Stepwise mutation of a minibinder against a nitrate reductase molybdenum cofactor assembly chaperone

The target was a bacterial chaperone involved in molybdenum cofactor assembly for nitrate reductase.

Target sequence: MSMQQSYHALARLFEYPQEREQLLASYDALSSYLRRSGIESRAHLFGEMLENCTLAELQEDYVARFDFNPAAAPYLGHHLYGDNQKKGGYMIQVKQEYGRHDFDAPGDELPDHLGVLLAFLAHLARRGEDGFRREFIEKLVLPGINKLLGSSIERDPSPWLTLVEAAELLCSADCREEATC

The binder began as a 75-residue design with three helices.

Starting sequence: MSKEEREEFREYLEEFQYYRAEIIRAAYESDDPDYKYIVEFFRNVEALARSKNWREGFRELLEFMEELLERLRRR

This is the structural model for those sequences.
């Protein structure tokens, strides 16, 4: 399991759930990478939810946690800037980097959605653009993830929010793996 | 939530997901002021996410989303 495949799997888990078996496959890929890499996470709580819930229940919980809960909404521009005009600038900047790196972002989601950002990281890993990927994470991804975690995790973390924790852990590990010989 | 309420909630969710995807597609296809509409859309979703009356909140949200999509697609 590669870093590219783990970013891809996690990106798919942040999509509105449409097929339970796709969620299971993506979770298995993420879980395998986390275990192999020695990354301790609470993502197993998400795995338990997948085993115990119908697709309809997963869809209901997704919307409750991500669409109608501003504290946990997975839009990094929101957490970084709120209603500030800088949110628009952030979204434009991110969309421009997608174009510069030939990333075909999904047309049905906003550019600052954490799932789209993770898919972009998978794309950069696939292309071997490691230096830029790590800089992009440090400047444009981790600060937003940390704000999201600070606003949501402490109250009543749902299993969906353990995926946000997993995103932070993957991104932090990626930046630490830079050669330091 | 009762069984009937869960089915009604799911119907609202399906409409919400439809309009959400279509609004985002329309905003991406418009090079001019697409991010204005996106910011306005999410500001309204946040406001309605704080609503205590989910039926009224969903109905108002879906009406807004339908109007927003119409504006983004043309005219």
């Amino acid at each position: 399991m590669s870093m590219q495949q783990s970013y891809h799997a996690l990106a798919r888990l942040f999509e509105y759930p449409q097929e339970r078996e796709q969620l299971l496959a993506s979770y298995d890929a993420l879980s395998s990478y986390l275990r192999r890499s020695g990354i301790e996470s609470r993502a197993h709580l998400f795995g338990e939810m997948l085993e115990n819930c119908t697709l309809a229940e997963l869809q209901e919980d997704y919307v409750a946690r991500f669409d109608f809960n501003p504290a946990a909404a997975p839009y990094l521009g929101h957490h970084l800037y709120g209603d500030n005009q800088k949110k628009g600038g952030y979204m434009i900047q991110v969309k421009q980097e997608y174009g510069r790196h030939d990333f075909d972002a999904p047309g049905d989601e906003l550019p600052d959605h954490l799932g789209v950002l993770l898919a972009f990281l998978a794309h950069l890993a696939r292309r071997g653009e490691d230096g830029f990927r790590r800089e992009f994470i440090e400047k444009l991804v981790l600060p937003g993830i940390n704000k999201l975690l600070g606003s949501s995790i402490e109250r009543d973390p749902s299993p969906w929010l353990t995926l946000v924790e997993a995103a932070e852990l993957l991104c932090s590990a990626d930046c630490r793996e830079e050669a330091t010989c | 939530m009762s069984k009937e309420e869960r089915e009604e909630f799911r119907e609202y969710l399906e409409e919400f997901q439809y309009y959400r995807a279509e609004i985002i597609r329309a905003a991406y296809e418009s090079d001019d002021p697409d991010y204005k509409y996106i910011v306005e859309f999410f500001r309204n979703v946040e406001a309605l996410a704080r609503s205590k009356n989910w039926r009224e909140g969903f109905r108002e949200l879906l009406e807004f989303m339908e109007e927003l999509l119409e504006r983004l697609r043309r005219r």

The site on the target included a helical stretch bearing Ala56, Gln59, Glu60, Val63, Asp67 and Phe68, and another bearing Lys87, Met91 and Lys95. Loops contributed Tyr16, Pro70, Tyr75 and the acidic segment from Pro106 to Pro111. All structures and binding outcomes described here came from computation, and none was measured. Each step mutated the best design so far, termed the incumbent, and was compared with it.

Step 1 introduced F16E+R43E. Binder Phe16, in the first helix, lay against target Asp67 and Phe68, while Arg43, in the second, formed a salt bridge with target Asp83. The pair was predicted to destabilize the complex greatly and was discarded. No reliable docking arrangement emerged. Each mutation put a negative charge near an aspartate, so repulsion at either position was plausible.

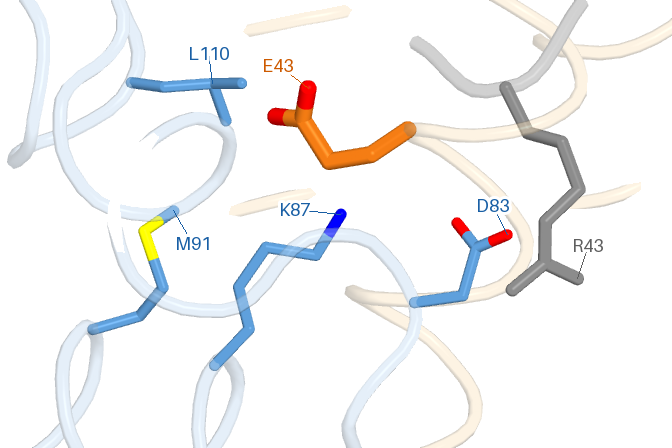
R43E near target Asp83, Lys87, Met91 and Leu110, with the old side chain in gray, the new one in orange and target residues in blue. In every panel, a dashed line is a polar contact in that particular model; the text counts only contacts that most of the models share.

Step 2 tested Y28W. Binder Tyr28, in the first helix, touched target Lys95, Gly107 and Pro111 and hydrogen-bonded to the backbone of Glu109. Predicted binding was essentially unchanged, and the incumbent stayed. Tryptophan kept the packing and reached target Ala105 but lacked the hydrogen bond, while binder Arg10 lost touch with target Ala56. The larger ring may have roughly offset these losses.

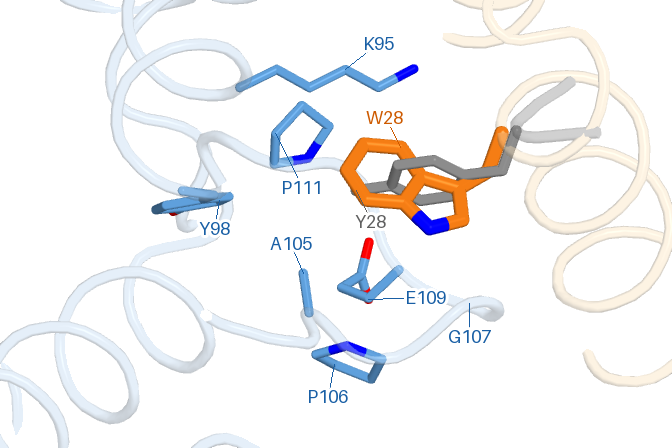
Y28W with target Lys95, Ala105, Gly107, Glu109 and Pro111.

Step 3 combined I24E+E46R. Binder Ile24 rested on target Asp108, Glu109 and Leu110, and Glu46, in the second helix, on target Pro70. The combination was predicted to be highly deleterious and was dropped. The binder could not be placed with confidence. Replacing a hydrophobic side chain with a carboxylate beside an acidic loop was one likely cause, although the arginine was not tested separately.

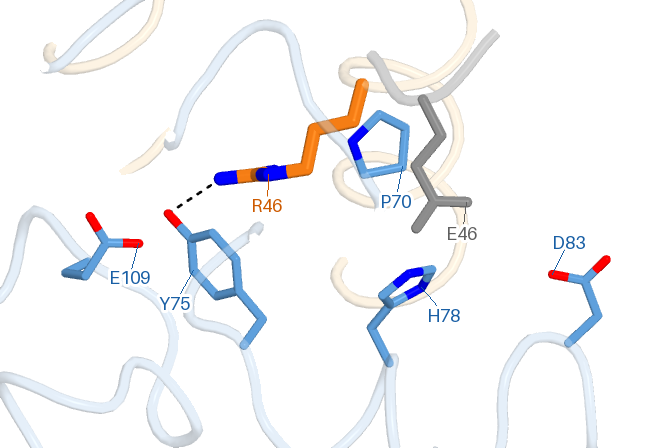
E46R with target Pro70, Tyr75, His78 and Asp83.

In step 4, F16L alone replaced the binder ring that met target Asp67 and Phe68. Predicted binding was reduced, and phenylalanine was retained. The model gave no dependable placement for this variant. Since leucine is also hydrophobic, the result suggested that the size or flat shape of the ring mattered.

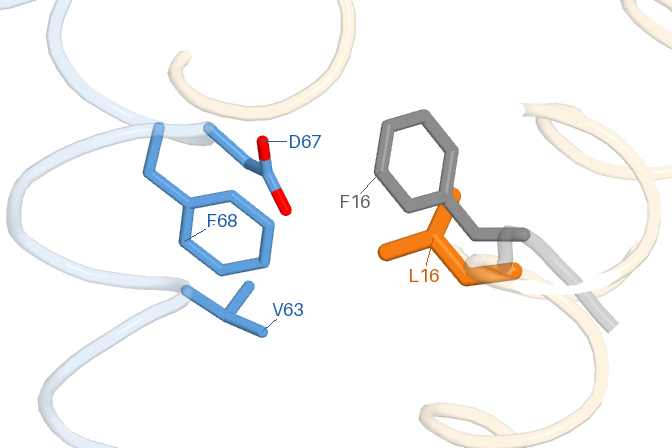
F16L beside target Val63, Asp67 and Phe68.

Step 5 made R10H in the first helix, where binder Arg10 touched target Ala56. The mutation was predicted to stabilize the complex substantially, and the variant became the incumbent. His10 contacted target Ala56, Gln59 and Glu60 and hydrogen-bonded to Glu60, although binder Leu13 lost its contact with that glutamate. The compact imidazole probably fitted this polar helix surface better than the long, flexible arginine.

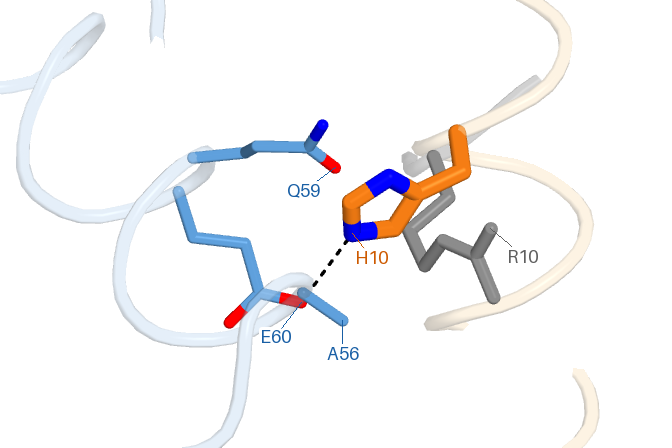
R10H against target Ala56, Gln59 and Glu60.

Step 6 applied F16P+Y28E. Binder Phe16 adjoined target Asp67 and Phe68, and Tyr28 adjoined target Lys95, Gly107 and Pro111. Predicted binding was sharply reduced, so neither mutation was kept. No trustworthy complex was obtained. Proline could have distorted the first helix and glutamate could have been repelled by the acidic loop, and each also removed an aromatic ring.

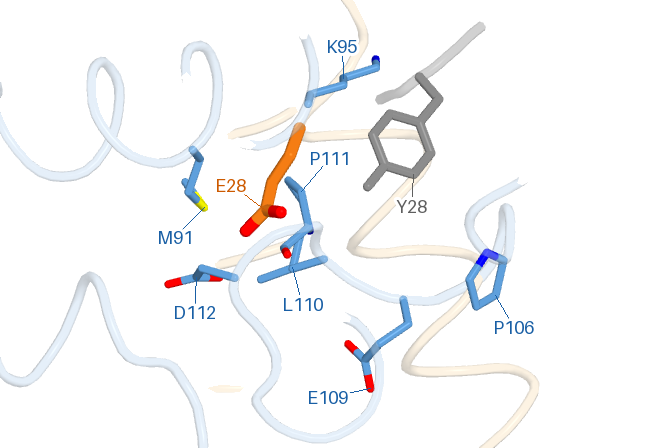
Y28E, overlaid on the earlier design's pose, with target Lys95, Glu109, Pro111 and Asp112.

Step 7 paired F16M+V45Y. Binder Phe16 and Val45, from the first and second helices, both touched target Phe68, and Phe16 also met Asp67. The pair was predicted to be harmful and was rejected. The binder shifted, leaving Met16 on target Phe68 and Tyr45 without a persistent partner. Binder Gln17, Val39 and Arg43 gained contacts, but Ile38 left target Leu110 and Phe42 left target Tyr75. Altered packing around Phe68 may have displaced the second helix.

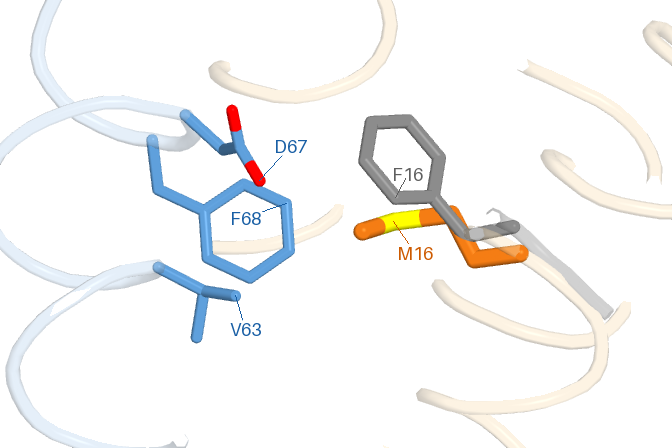
F16M with target Val63, Asp67 and Phe68.

Step 8 examined H10Q+L48E. Binder His10 engaged target Ala56, Gln59 and Glu60, while Leu48, in the second helix, leaned on target Phe68. These mutations were predicted to destabilize the complex severely and were not adopted. The binding geometry became uncertain. Glutamine may have been a poor substitute for the imidazole, or glutamate may have put a charge into the hydrophobic cluster around Phe68.

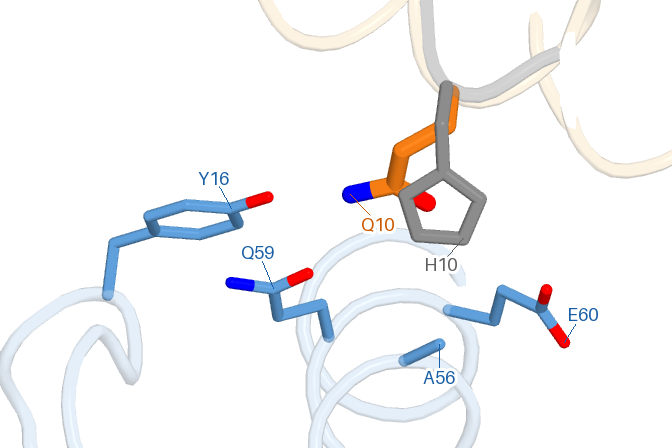
H10Q, superimposed on the earlier design's pose, near target Ala56, Gln59 and Glu60.

Step 9 brought in L13R+R25G, both in the first helix. Binder Leu13 sat against target Val63, whereas Arg25 only grazed target Gly107 and Asp108. The variant was predicted to be very harmful, and the incumbent stood. No well-defined binding mode was found. A long, charged side chain may not have fitted against Val63, and glycine may have loosened the helix.

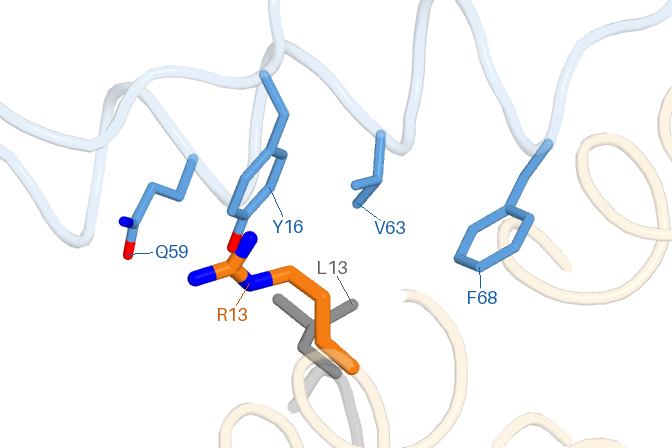
L13R, laid over the earlier design's pose, with target Tyr16, Gln59, Val63 and Phe68.

Step 10 consisted of R20V+I24V. Binder Arg20, in the first helix, hydrogen-bonded to target Tyr75 and formed a salt bridge with Glu109, while Ile24 contacted target Asp108, Glu109 and Leu110. Predicted binding was greatly reduced, and the pair was set aside. The model could not settle on a complex. Valine can make neither of the arginine's polar interactions and has less reach than isoleucine, so both losses may have contributed.

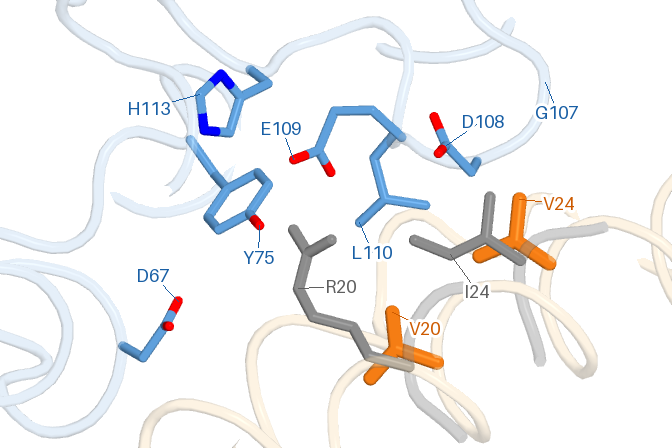
R20V+I24V, placed on the earlier design's pose, with target Asp67, Tyr75, Asp108, Glu109 and Leu110.

Step 11 tested L13F alone, at the binder leucine adjoining target Val63. It was predicted to be strongly deleterious, and leucine remained. The variant had no credible docked position. Together with step 9, this suggested limited room for side chains larger than leucine, even hydrophobic ones.

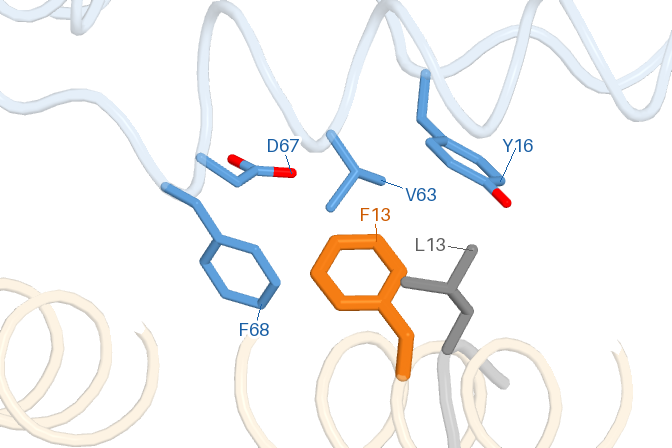
L13F among target Tyr16, Val63, Asp67 and Phe68.

Step 12 introduced F16V+A49L. Binder Phe16 touched target Asp67 and Phe68, and Ala49, in the second helix, also touched Phe68. The pair was predicted to destabilize the complex and was not carried forward. Leu49 still met Phe68 and binder Gln17 gained a hydrogen bond to Asp67, but Val16 made no lasting target contact. Valine was probably too short to replace the ring, although an effect of Leu49 could not be excluded.

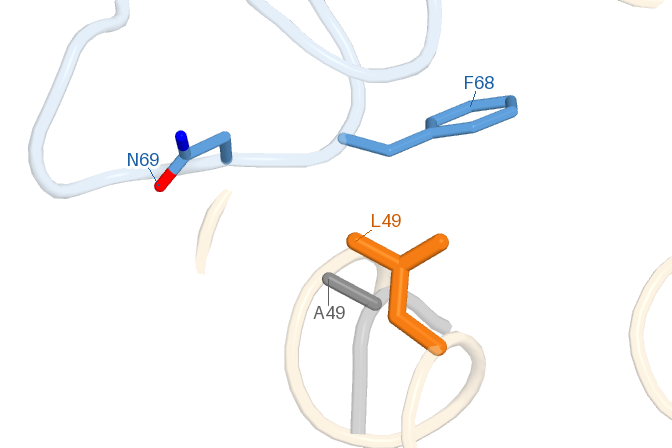
A49L next to target Phe68 and Asn69.

Step 13 combined F16Y+G57A. Binder Phe16 lay on target Asp67 and Phe68, while Gly57, in the third helix, had no regular contact with the target. The combination was predicted to be beneficial and became the incumbent. Binder Tyr16 rested against Asp67 and hydrogen-bonded to it, no longer touching Phe68. Binder His10 added a hydrogen bond to the target Ala56 backbone, and Leu13 reached target Tyr16. The new hydroxyl offered a plausible explanation, but Ala57, though still not engaging the target, could have steadied its helix.

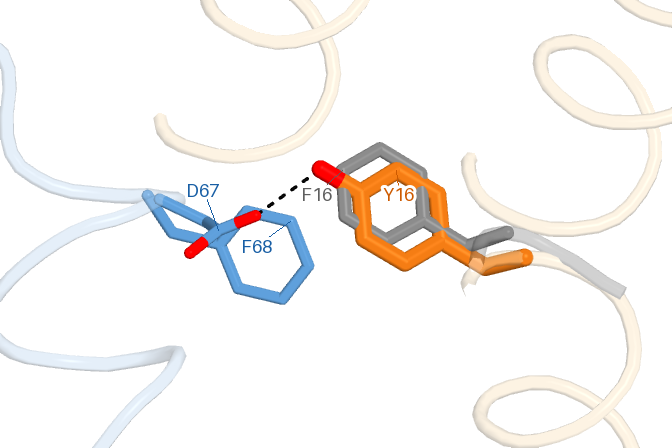
F16Y with target Asp67 and Phe68.

Step 14 made A21S+Y28W. Binder Ala21, in the first helix, lightly brushed target Asp108. Tyr28 touched target Lys95, Gly107 and Pro111 and hydrogen-bonded to the Glu109 backbone. The pair was predicted to be neutral and was not retained. Ser21 remained peripheral, while Trp28 contacted Lys95 and Pro111 and made a backbone hydrogen bond with Lys95. Binder Val39 reached target Asp83, but Leu13 left target Tyr16 and Arg25 lost a salt bridge to Asp108. Gains and losses appeared to balance.

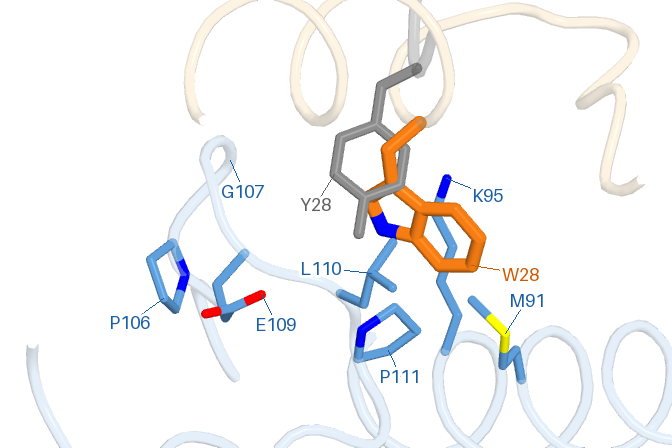
Y28W with target Lys95, Gly107, Glu109 and Pro111.

Step 15 applied E29N+E46Q. Binder Glu29, in the loop after the first helix, had no consistent target partner, and Glu46 touched target Pro70. Predicted binding was improved, and both mutations entered the incumbent. Asn29 lay against target Gly107 and hydrogen-bonded to the backbone of Gly107 and Glu109, while Gln46 stayed on Pro70. Binder Tyr28 traded target Gly107 for Leu110, and Arg25 parted from Asp108. The new hydrogen bonds and the removal of negative charge facing an acidic target may both have helped, and neither mutation was isolated.

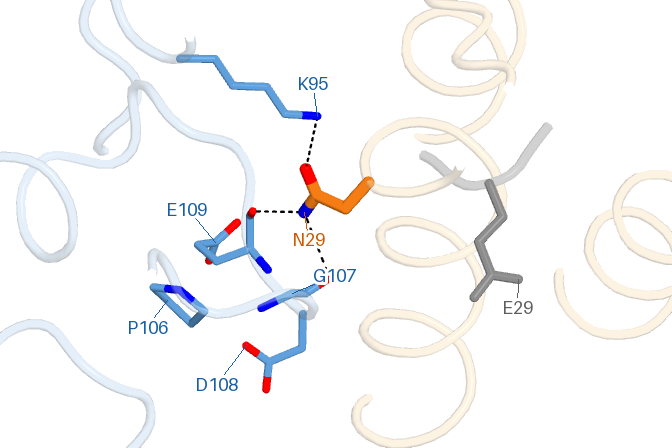
E29N, with the old binder overlaid on the new pose, near target Gly107, Asp108 and Glu109.

Step 16 joined L13F+Y28W. Binder Leu13 now touched target Tyr16, Gln59 and Val63, while Tyr28 touched target Met91, Leu110 and Pro111 and made a backbone hydrogen bond with Lys95. The pair was predicted to be highly harmful and was discarded. Phe13 kept target Tyr16 and Val63 but not Gln59, and Trp28 gained target Ile92 and lost Pro111. Binder Phe9 came away from target Glu60, and His10 from Ala56. Crowding by Phe13 was the likelier cause, since on earlier incumbents L13F alone was predicted to be very harmful and Y28W alone harmless.

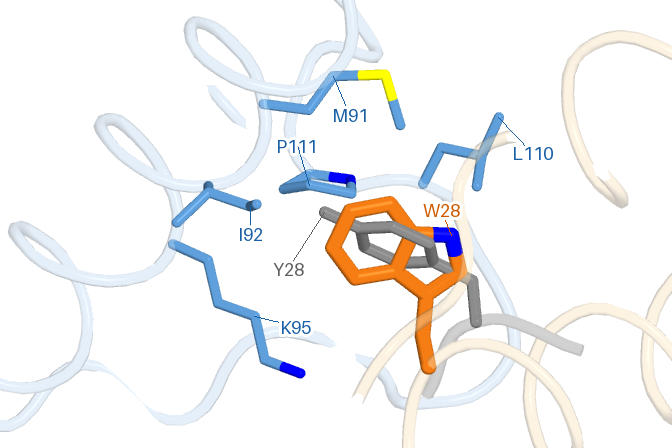
Y28W with target Met91, Ile92, Lys95, Leu110 and Pro111.

The best design was the incumbent from step 15, carrying R10H+F16Y+E29N+E46Q+G57A. Its interface was modelled with confidence, and its predicted binding was greatly improved over the start.

Final sequence: MSKEEREEFHEYLEEYQYYRAEIIRAAYNSDDPDYKYIVEFFRNVQALARSKNWREAFRELLEFMEELLERLRRR

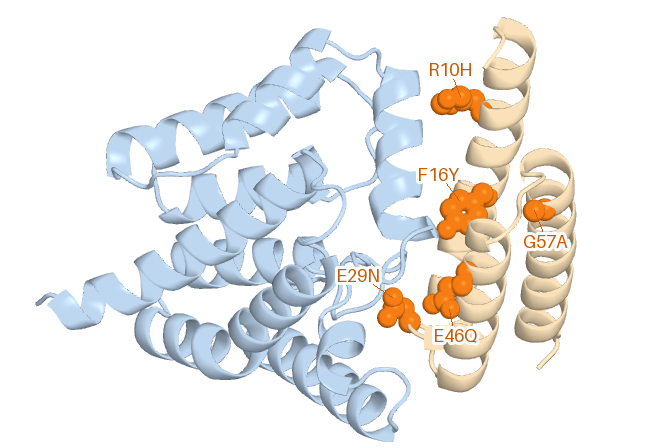
The final complex, with the target in pale blue, the binder in pale orange and side chains that differ from the start as orange spheres.

Overall, the predictions favored a first helix that matched the target's acidic and polar groups with hydrogen-bond donors. Histidine at binder position 10, facing target Ala56, Gln59 and Glu60, gave the clearest predicted gain. Position 16 favored an aromatic ring, with tyrosine able to bond to target Asp67. The preferred design also had Arg20 bridging target Asp67 and Glu109, Asn29 bonding to the target's loop backbone, and neutral Gln46 at target Pro70, although these were varied only in pairs.

The favored hydrophobic contacts were binder Leu13 at target Val63, Ile24, Ile38 and Phe42 at target Leu110, and Val45, Leu48, Ala49 and Phe58 around target Phe68, though several were never mutated. Binder position 28 accepted tyrosine or tryptophan. The predictions argued against enlarging Leu13 and against nonaromatic residues at position 16. With the caveat that the evidence came from paired mutations, they also disfavored shortening Arg20 and Ile24 or adding glutamates to the binding face.